Substitutions in a minibinder against a Chitinophagaceae response regulator

The binder covers one face of a helix on this Chitinophagaceae response regulator, along with the loops beside it. Every structure and binding outcome described here is a computational prediction, not a measurement.

Target: MNNELKILAVGYNEAIMEVILRLLNKQEGWSGKVALSRDAAESLFRSEPFDAVLLCAGVSKEEGQELRELFKQLHPQAKVIRHYGGGSGLLENEIRAAFEHNK

Starting binder, 93 residues: SLRELRREIKELIKLIKKIKKRKGIEEGEHVELKPKDKDAKELLKRAKKIAKLVKKLNVSGDVKETANLAKNAKSYEEMQFFSKNLLYYVRRQ

Predicted starting complex, target first:
């Protein structure tokens, strides 16, 4: 039995996304994958069930809105979390809060 | 001191935001930190000062690694991201 939280991080800055991937996979019970392009993000999201998607560096406001709508259509239960500028040091807390309704 | 380190990081984050706004750099946009540019020089100078402070303090490996990443950032977005991460780690010391 696997209780892992599967997280897809979408972002187009390689240096930032390398750090995000490491942070996600450091957390006990989490499994992170990174998509460095829109095409890769859509392909991965269609091929695997993700519990959460992070919209990170390089994803514009407009593209983030489009991706949110697409992911909502494909998997309404997945949480979509926006990291403006990719700069929050509270990544862990933001993801946990998305799954804790009463916070 | 750890208080001085936190202050320096907060000021760097504020300055990055101010420069990005003045230059019209959108969130997530890749714009290179050109070493000869006046704004980039100031940001790199501050990031280097922060890295020196980190070396003097008994702090976690995450703080040390992240300070190095900020000092070596290639773009405004990278420096912003690493500086915000650095503040998060320092506050947890």

The target's helix presents nonpolar A15, I16, V19, I20 and L23 and positively charged R22 and K26. Its loops add N13, A57, G58, H83 and G85 to G87. Every substitution is made in the binder's current lead, initially the starting design, and the mutant is compared with that lead.

1. How does predicted affinity change with E65Y? It falls sharply. Binder E65, on helix 3, forms a salt bridge with target R22. Tyrosine replaces the negative charge with a bulky ring, but the mutant cannot be placed reliably on the target, so the cause is uncertain.

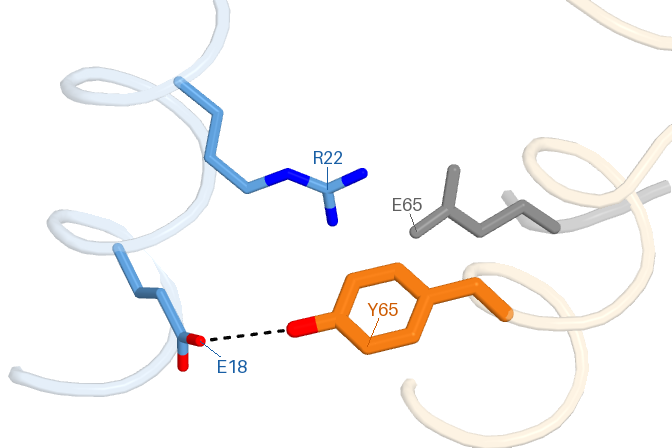
E65Y near target E18 and R22, with the old side chain gray, the new one orange and target residues blue. Throughout, dashed lines are the polar contacts of just the one model drawn; a bond that most other predictions lack is treated as absent in the text.

2. Is F82Y a predicted upgrade over the current lead? No, it is a large downgrade. Binder F82, on helix 4, rests against target A15 and V19. The added hydroxyl may be costly to bury there, though the model gives no dependable arrangement to check.

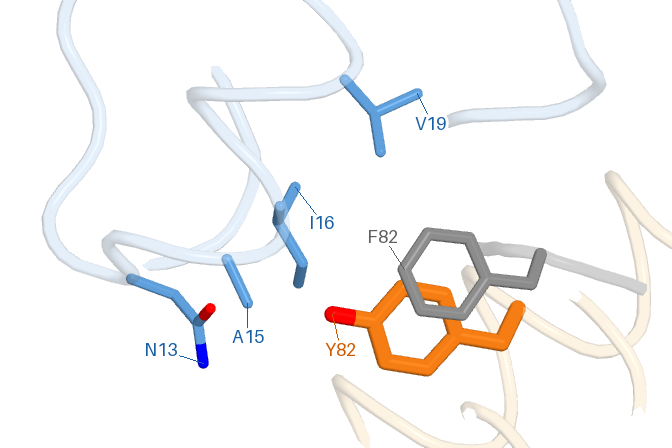
F82Y with target N13, A15, I16 and V19.

3. Does F81E give a better, worse or equivalent binder in the prediction? A much worse one. Binder F81, on helix 4, lies against target I16, V19 and I20. The mutant's position is unresolved, but exchanging the ring for a carboxylate probably sacrifices hydrophobic packing and puts charge on a nonpolar patch.

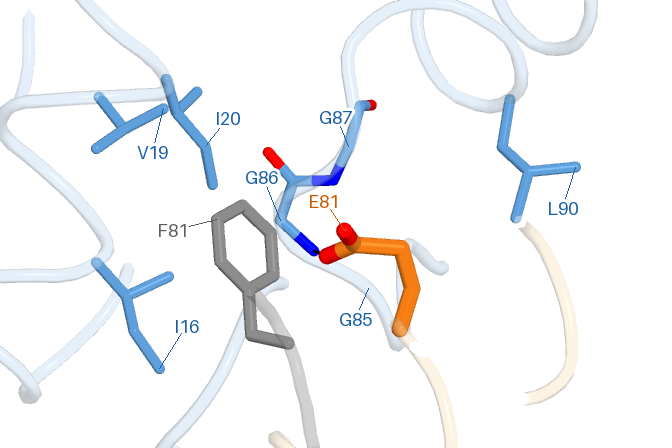
F81E with target I16, V19, I20 and G85 to G87.

4. Is the H30Q mutant predicted to bind more strongly? Yes, it appears to. Binder H30 sits in a loop and makes no lasting contact. Glutamine hydrogen-bonds to target N13 and the backbone of target Y12, and packs against target N13 and G58. Its flexible amide seems to reach partners that the histidine ring misses. H30Q becomes the current lead.

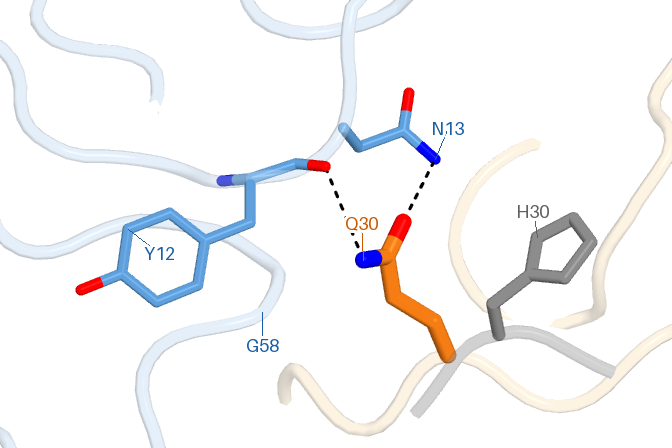
H30Q with target Y12, N13 and G58.

5. Is E65Q expected to outperform the current lead? No, it underperforms badly. Glutamine has nearly the shape of glutamate but no charge, and the salt bridge to target R22 gives way to no stable contact. That may contribute, without necessarily accounting for so large a drop.

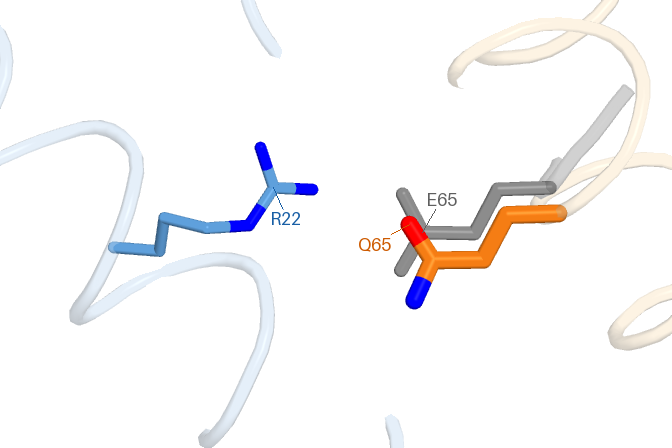
E65Q with target R22.

6. Does E65T make the modelled association less stable? Yes, it does. The short, neutral threonine loses the salt bridge to target R22, and binder Q30 loses its hydrogen bond to the target Y12 backbone. Threonine's branched side chain also suits helices poorly, which could add to the cost.

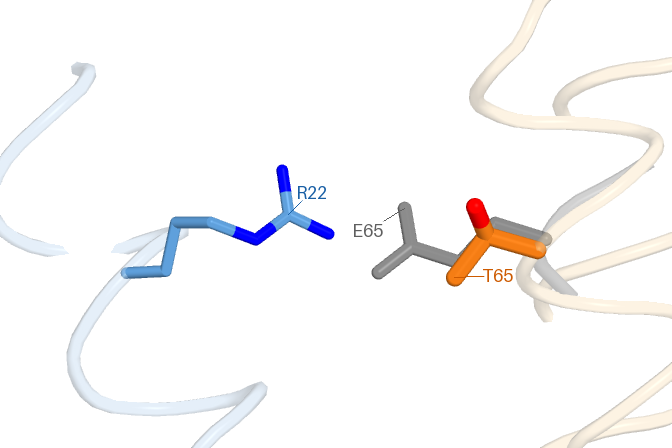
E65T with target R22.

7. What does Y88N do to predicted affinity? It holds steady. Binder Y88, on helix 4, only grazes target S88 and G89, as does asparagine, so the ring appears to add little. The salt bridge from binder D62 to target K26 also disappears without evident cost. The current lead keeps Y88.

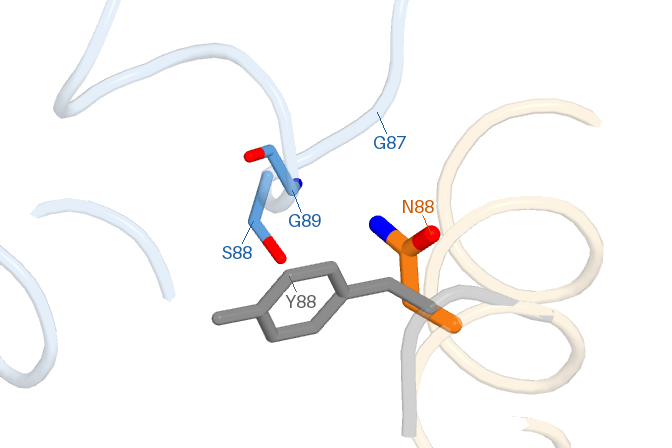
Y88N with target G87, S88 and G89.

8. Is E78P an upgrade for predicted binding? No, it is a steep downgrade. Proline, in helix 4, still packs against target N13 and I16 but loses the glutamate's hydrogen bond to N13. Binder E77 gains a hydrogen bond to the target G58 backbone, while binder Q30, D62 and F81 lose contacts with target N13, K26 and V19, respectively. Both the missing bond and a distorted helix could be responsible.

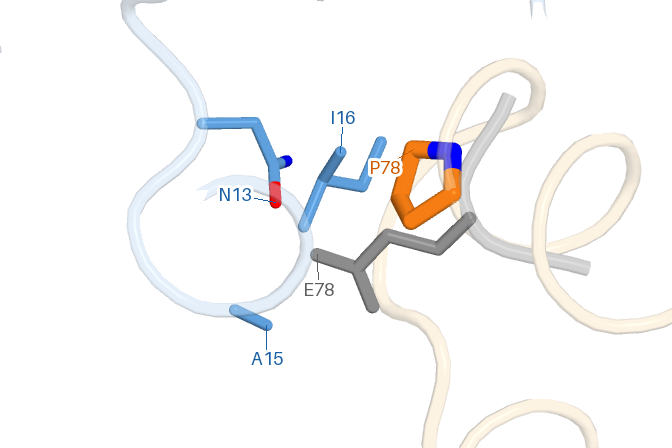
E78P with target N13, A15 and I16.

9. Is the N85P mutant modelled as better, worse or equivalent? Far worse. Binder N85, on helix 4, just brushes target V19, and proline brushes target G85 instead. More telling, binder F81 loses its packing against target V19, and binder F82 against target A15. Proline lacks the backbone NH that a helix needs and probably displaces both rings.

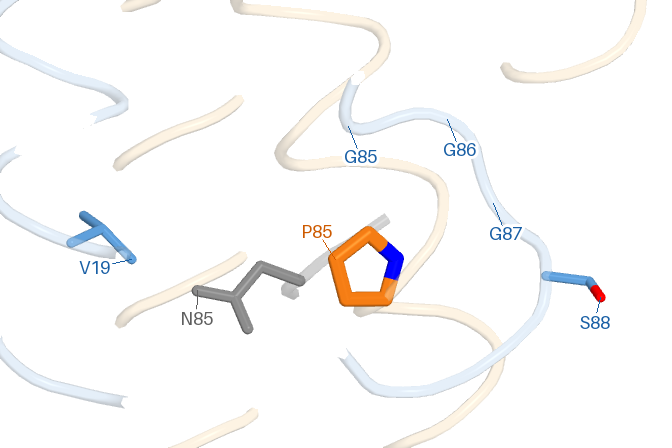
N85P with target V19 and G85 to S88.

10. Does the model have F82Q binding more strongly? No, it appears to bind far more weakly. The ring that meets target A15 in the current lead becomes a polar amide, and no trustworthy complex emerges. Together with F82Y, this suggests that the site prefers a wholly nonpolar side chain.

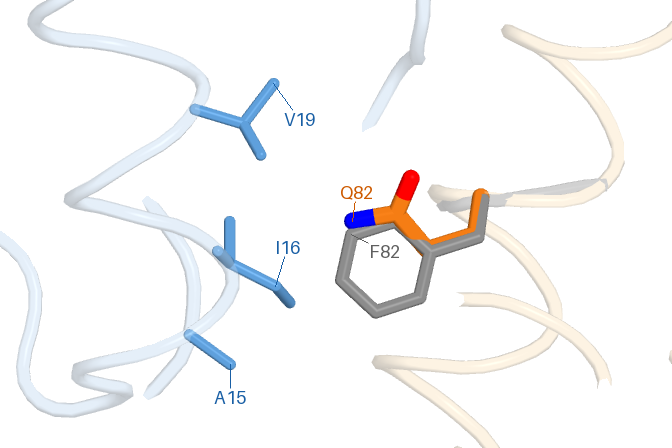
F82Q laid onto the earlier design's pose, with target A15, I16 and V19.

11. Would E65K be expected to beat the current lead? No, it underperforms. Lysine cannot pair with the positive target R22 and finds no other steady partner. The bridge from binder D62 to target K26 goes too. Charge reversal beside two basic target residues is a plausible cause.

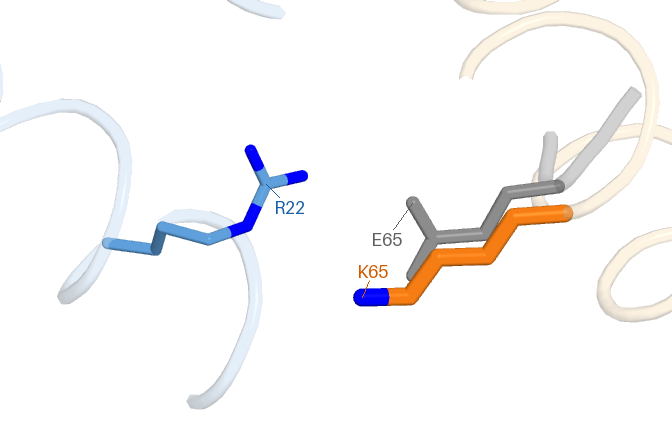
E65K with target R22.

12. Does E65R destabilize the predicted complex? Yes, greatly. Arginine puts a positive charge close to target R22, where glutamate made a salt bridge. The binder shifts, and its Q30 loses the hydrogen bond to the target Y12 backbone. Repulsion likely drives the movement.

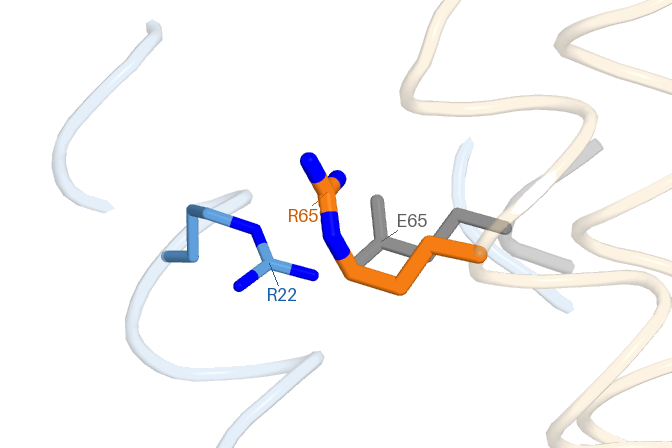
E65R with target R22.

13. How does predicted affinity respond to Q30Y? It drops steeply. Tyrosine only skims target N13, giving up the glutamine's packing and its hydrogen bonds to target Y12 and N13. New packing of binder E77 against target I16 does not compensate. Like histidine, this ring seems to fit less well than a slender polar side chain.

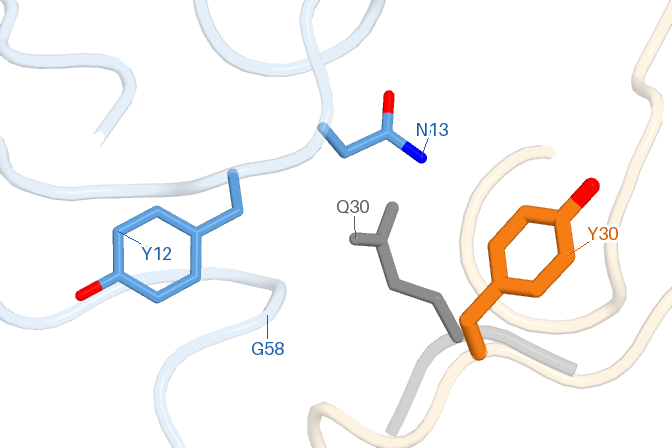
Q30Y with target Y12, N13 and G58.

14. Does N85L count as a predicted upgrade? Yes, it is an upgrade. Leucine touches target V19 only lightly, as asparagine does, so the contacts do not explain the gain. It favors helices more than asparagine and may steady the segment carrying binder F81 and F82. The current lead now carries H30Q/N85L.

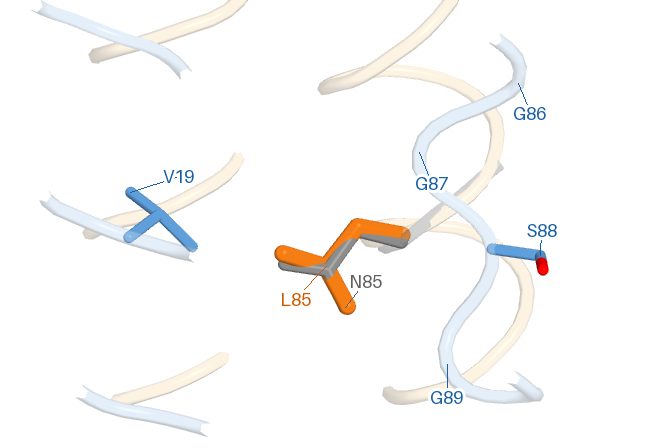
N85L with target V19 and G86 to G89.

15. Is K84E computed to be better, worse or equivalent? Equivalent. Binder K84, on helix 4, lies against target G86, and glutamate adds a hydrogen bond to that residue's backbone. Binder F81 and L85 gain packing on target G86, and binder Y88 on target S88, while binder D62 loses its bridge to target K26. These changes may offset one another, and K84 stays.

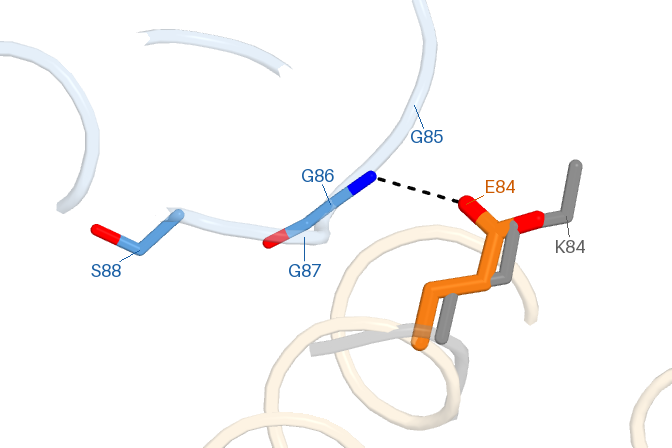
K84E with target G85 to S88.

16. Is the E65S mutant predicted to bind more tightly? No, it appears comparable, and E65 stays. Serine loses the salt bridge to target R22 and makes no replacement contact, so the bridge is not indispensable in this lead. Serine's small size may help, or L85, absent from the earlier mutants at this position, may cushion the loss. The contacts do not decide between these.

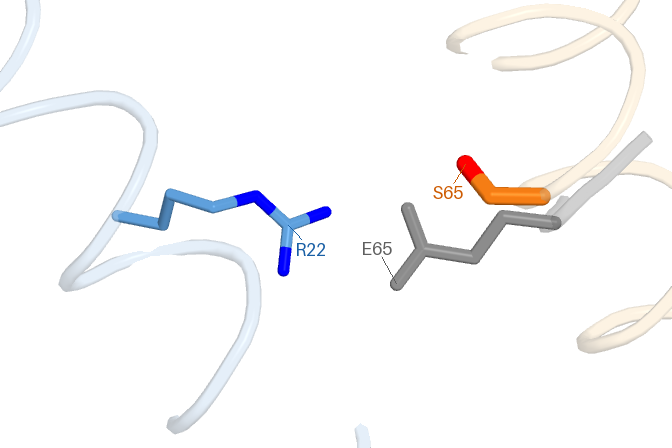
E65S with target R22.

17. Does L85K outperform the current lead in the model? No, it falls far short. Lysine packs against target V19 more than leucine does, so more contact need not mean better predicted binding. A positive charge beside that nonpolar residue, and near target R22, is the likely liability.

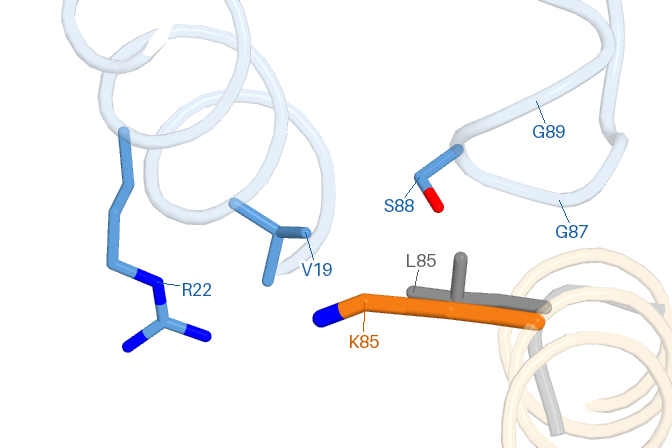
L85K with target V19, R22 and G87 to G89.

18. Does K84M make the predicted association less stable? No, stability is about the same. Methionine keeps the packing against target G86, and binder F81 gains contact with that glycine. Positive, negative and neutral side chains all seem acceptable here, and the current lead is unchanged.

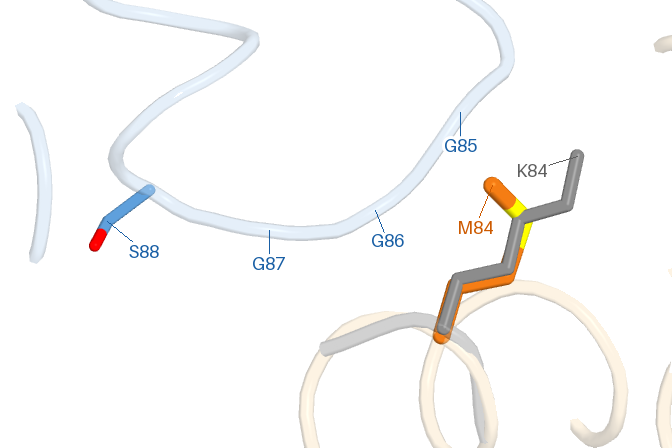
K84M with target G85 to S88.

19. What happens to predicted affinity with Q30E? It stays level. Glutamate keeps the hydrogen bond and packing with target N13, though it loses contact with target G58. Reaching N13 with a side chain of this shape seems to matter more than charge. Q30 is retained.

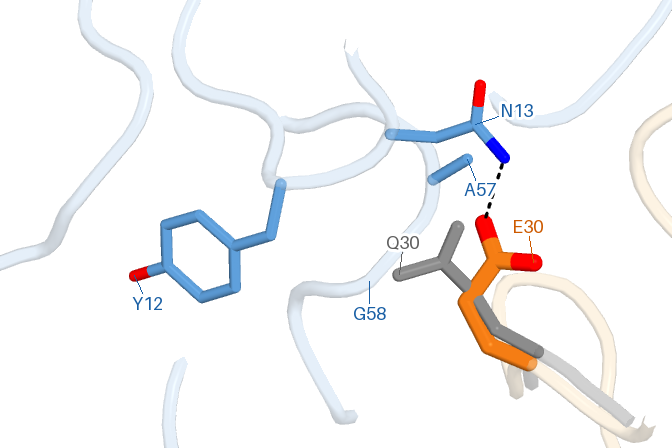
Q30E with target Y12, N13, A57 and G58.

The best design overall is H30Q/N85L, with a confidently modelled interface and much stronger predicted binding than the starting design.

Final binder: SLRELRREIKELIKLIKKIKKRKGIEEGEQVELKPKDKDAKELLKRAKKIAKLVKKLNVSGDVKETANLAKNAKSYEEMQFFSKLLLYYVRRQ

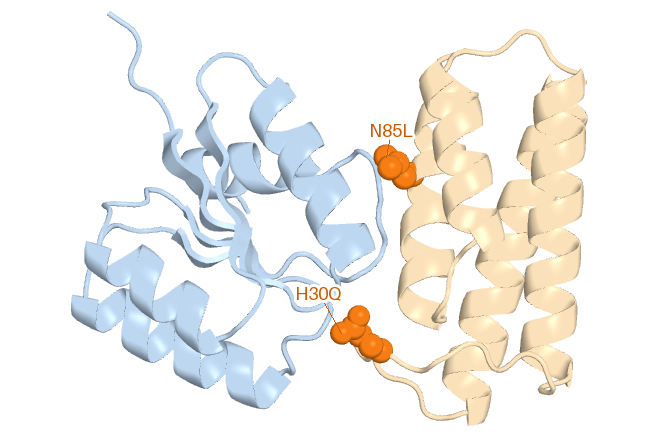
The final complex, with the target pale blue, the binder pale orange and the side chains that differ from the start as orange spheres.

The predictions favor a nonpolar center, with binder F81 and F82 covering target A15, I16, V19 and I20. Beside it, they favor binder E78 and a glutamine or glutamate at binder position 30, both hydrogen-bonding to target N13. Leucine does best among the residues tried at binder position 85. Binder E65 pairs with target R22 and is a sound choice, although serine matches it in the final background. Binder D62 bridges to target K26, a contact that can lapse without evident penalty. Binder G28 and E77 meet target G58 and A57 but are not varied, while binder positions 84 and 88 tolerate the changes tried.

The predictions argue against polar groups at binder positions 81 and 82, rings at 30, proline within helix 4 and positive charge at 65 or 85. Tyrosine, glutamine and threonine at binder position 65 are also disfavored.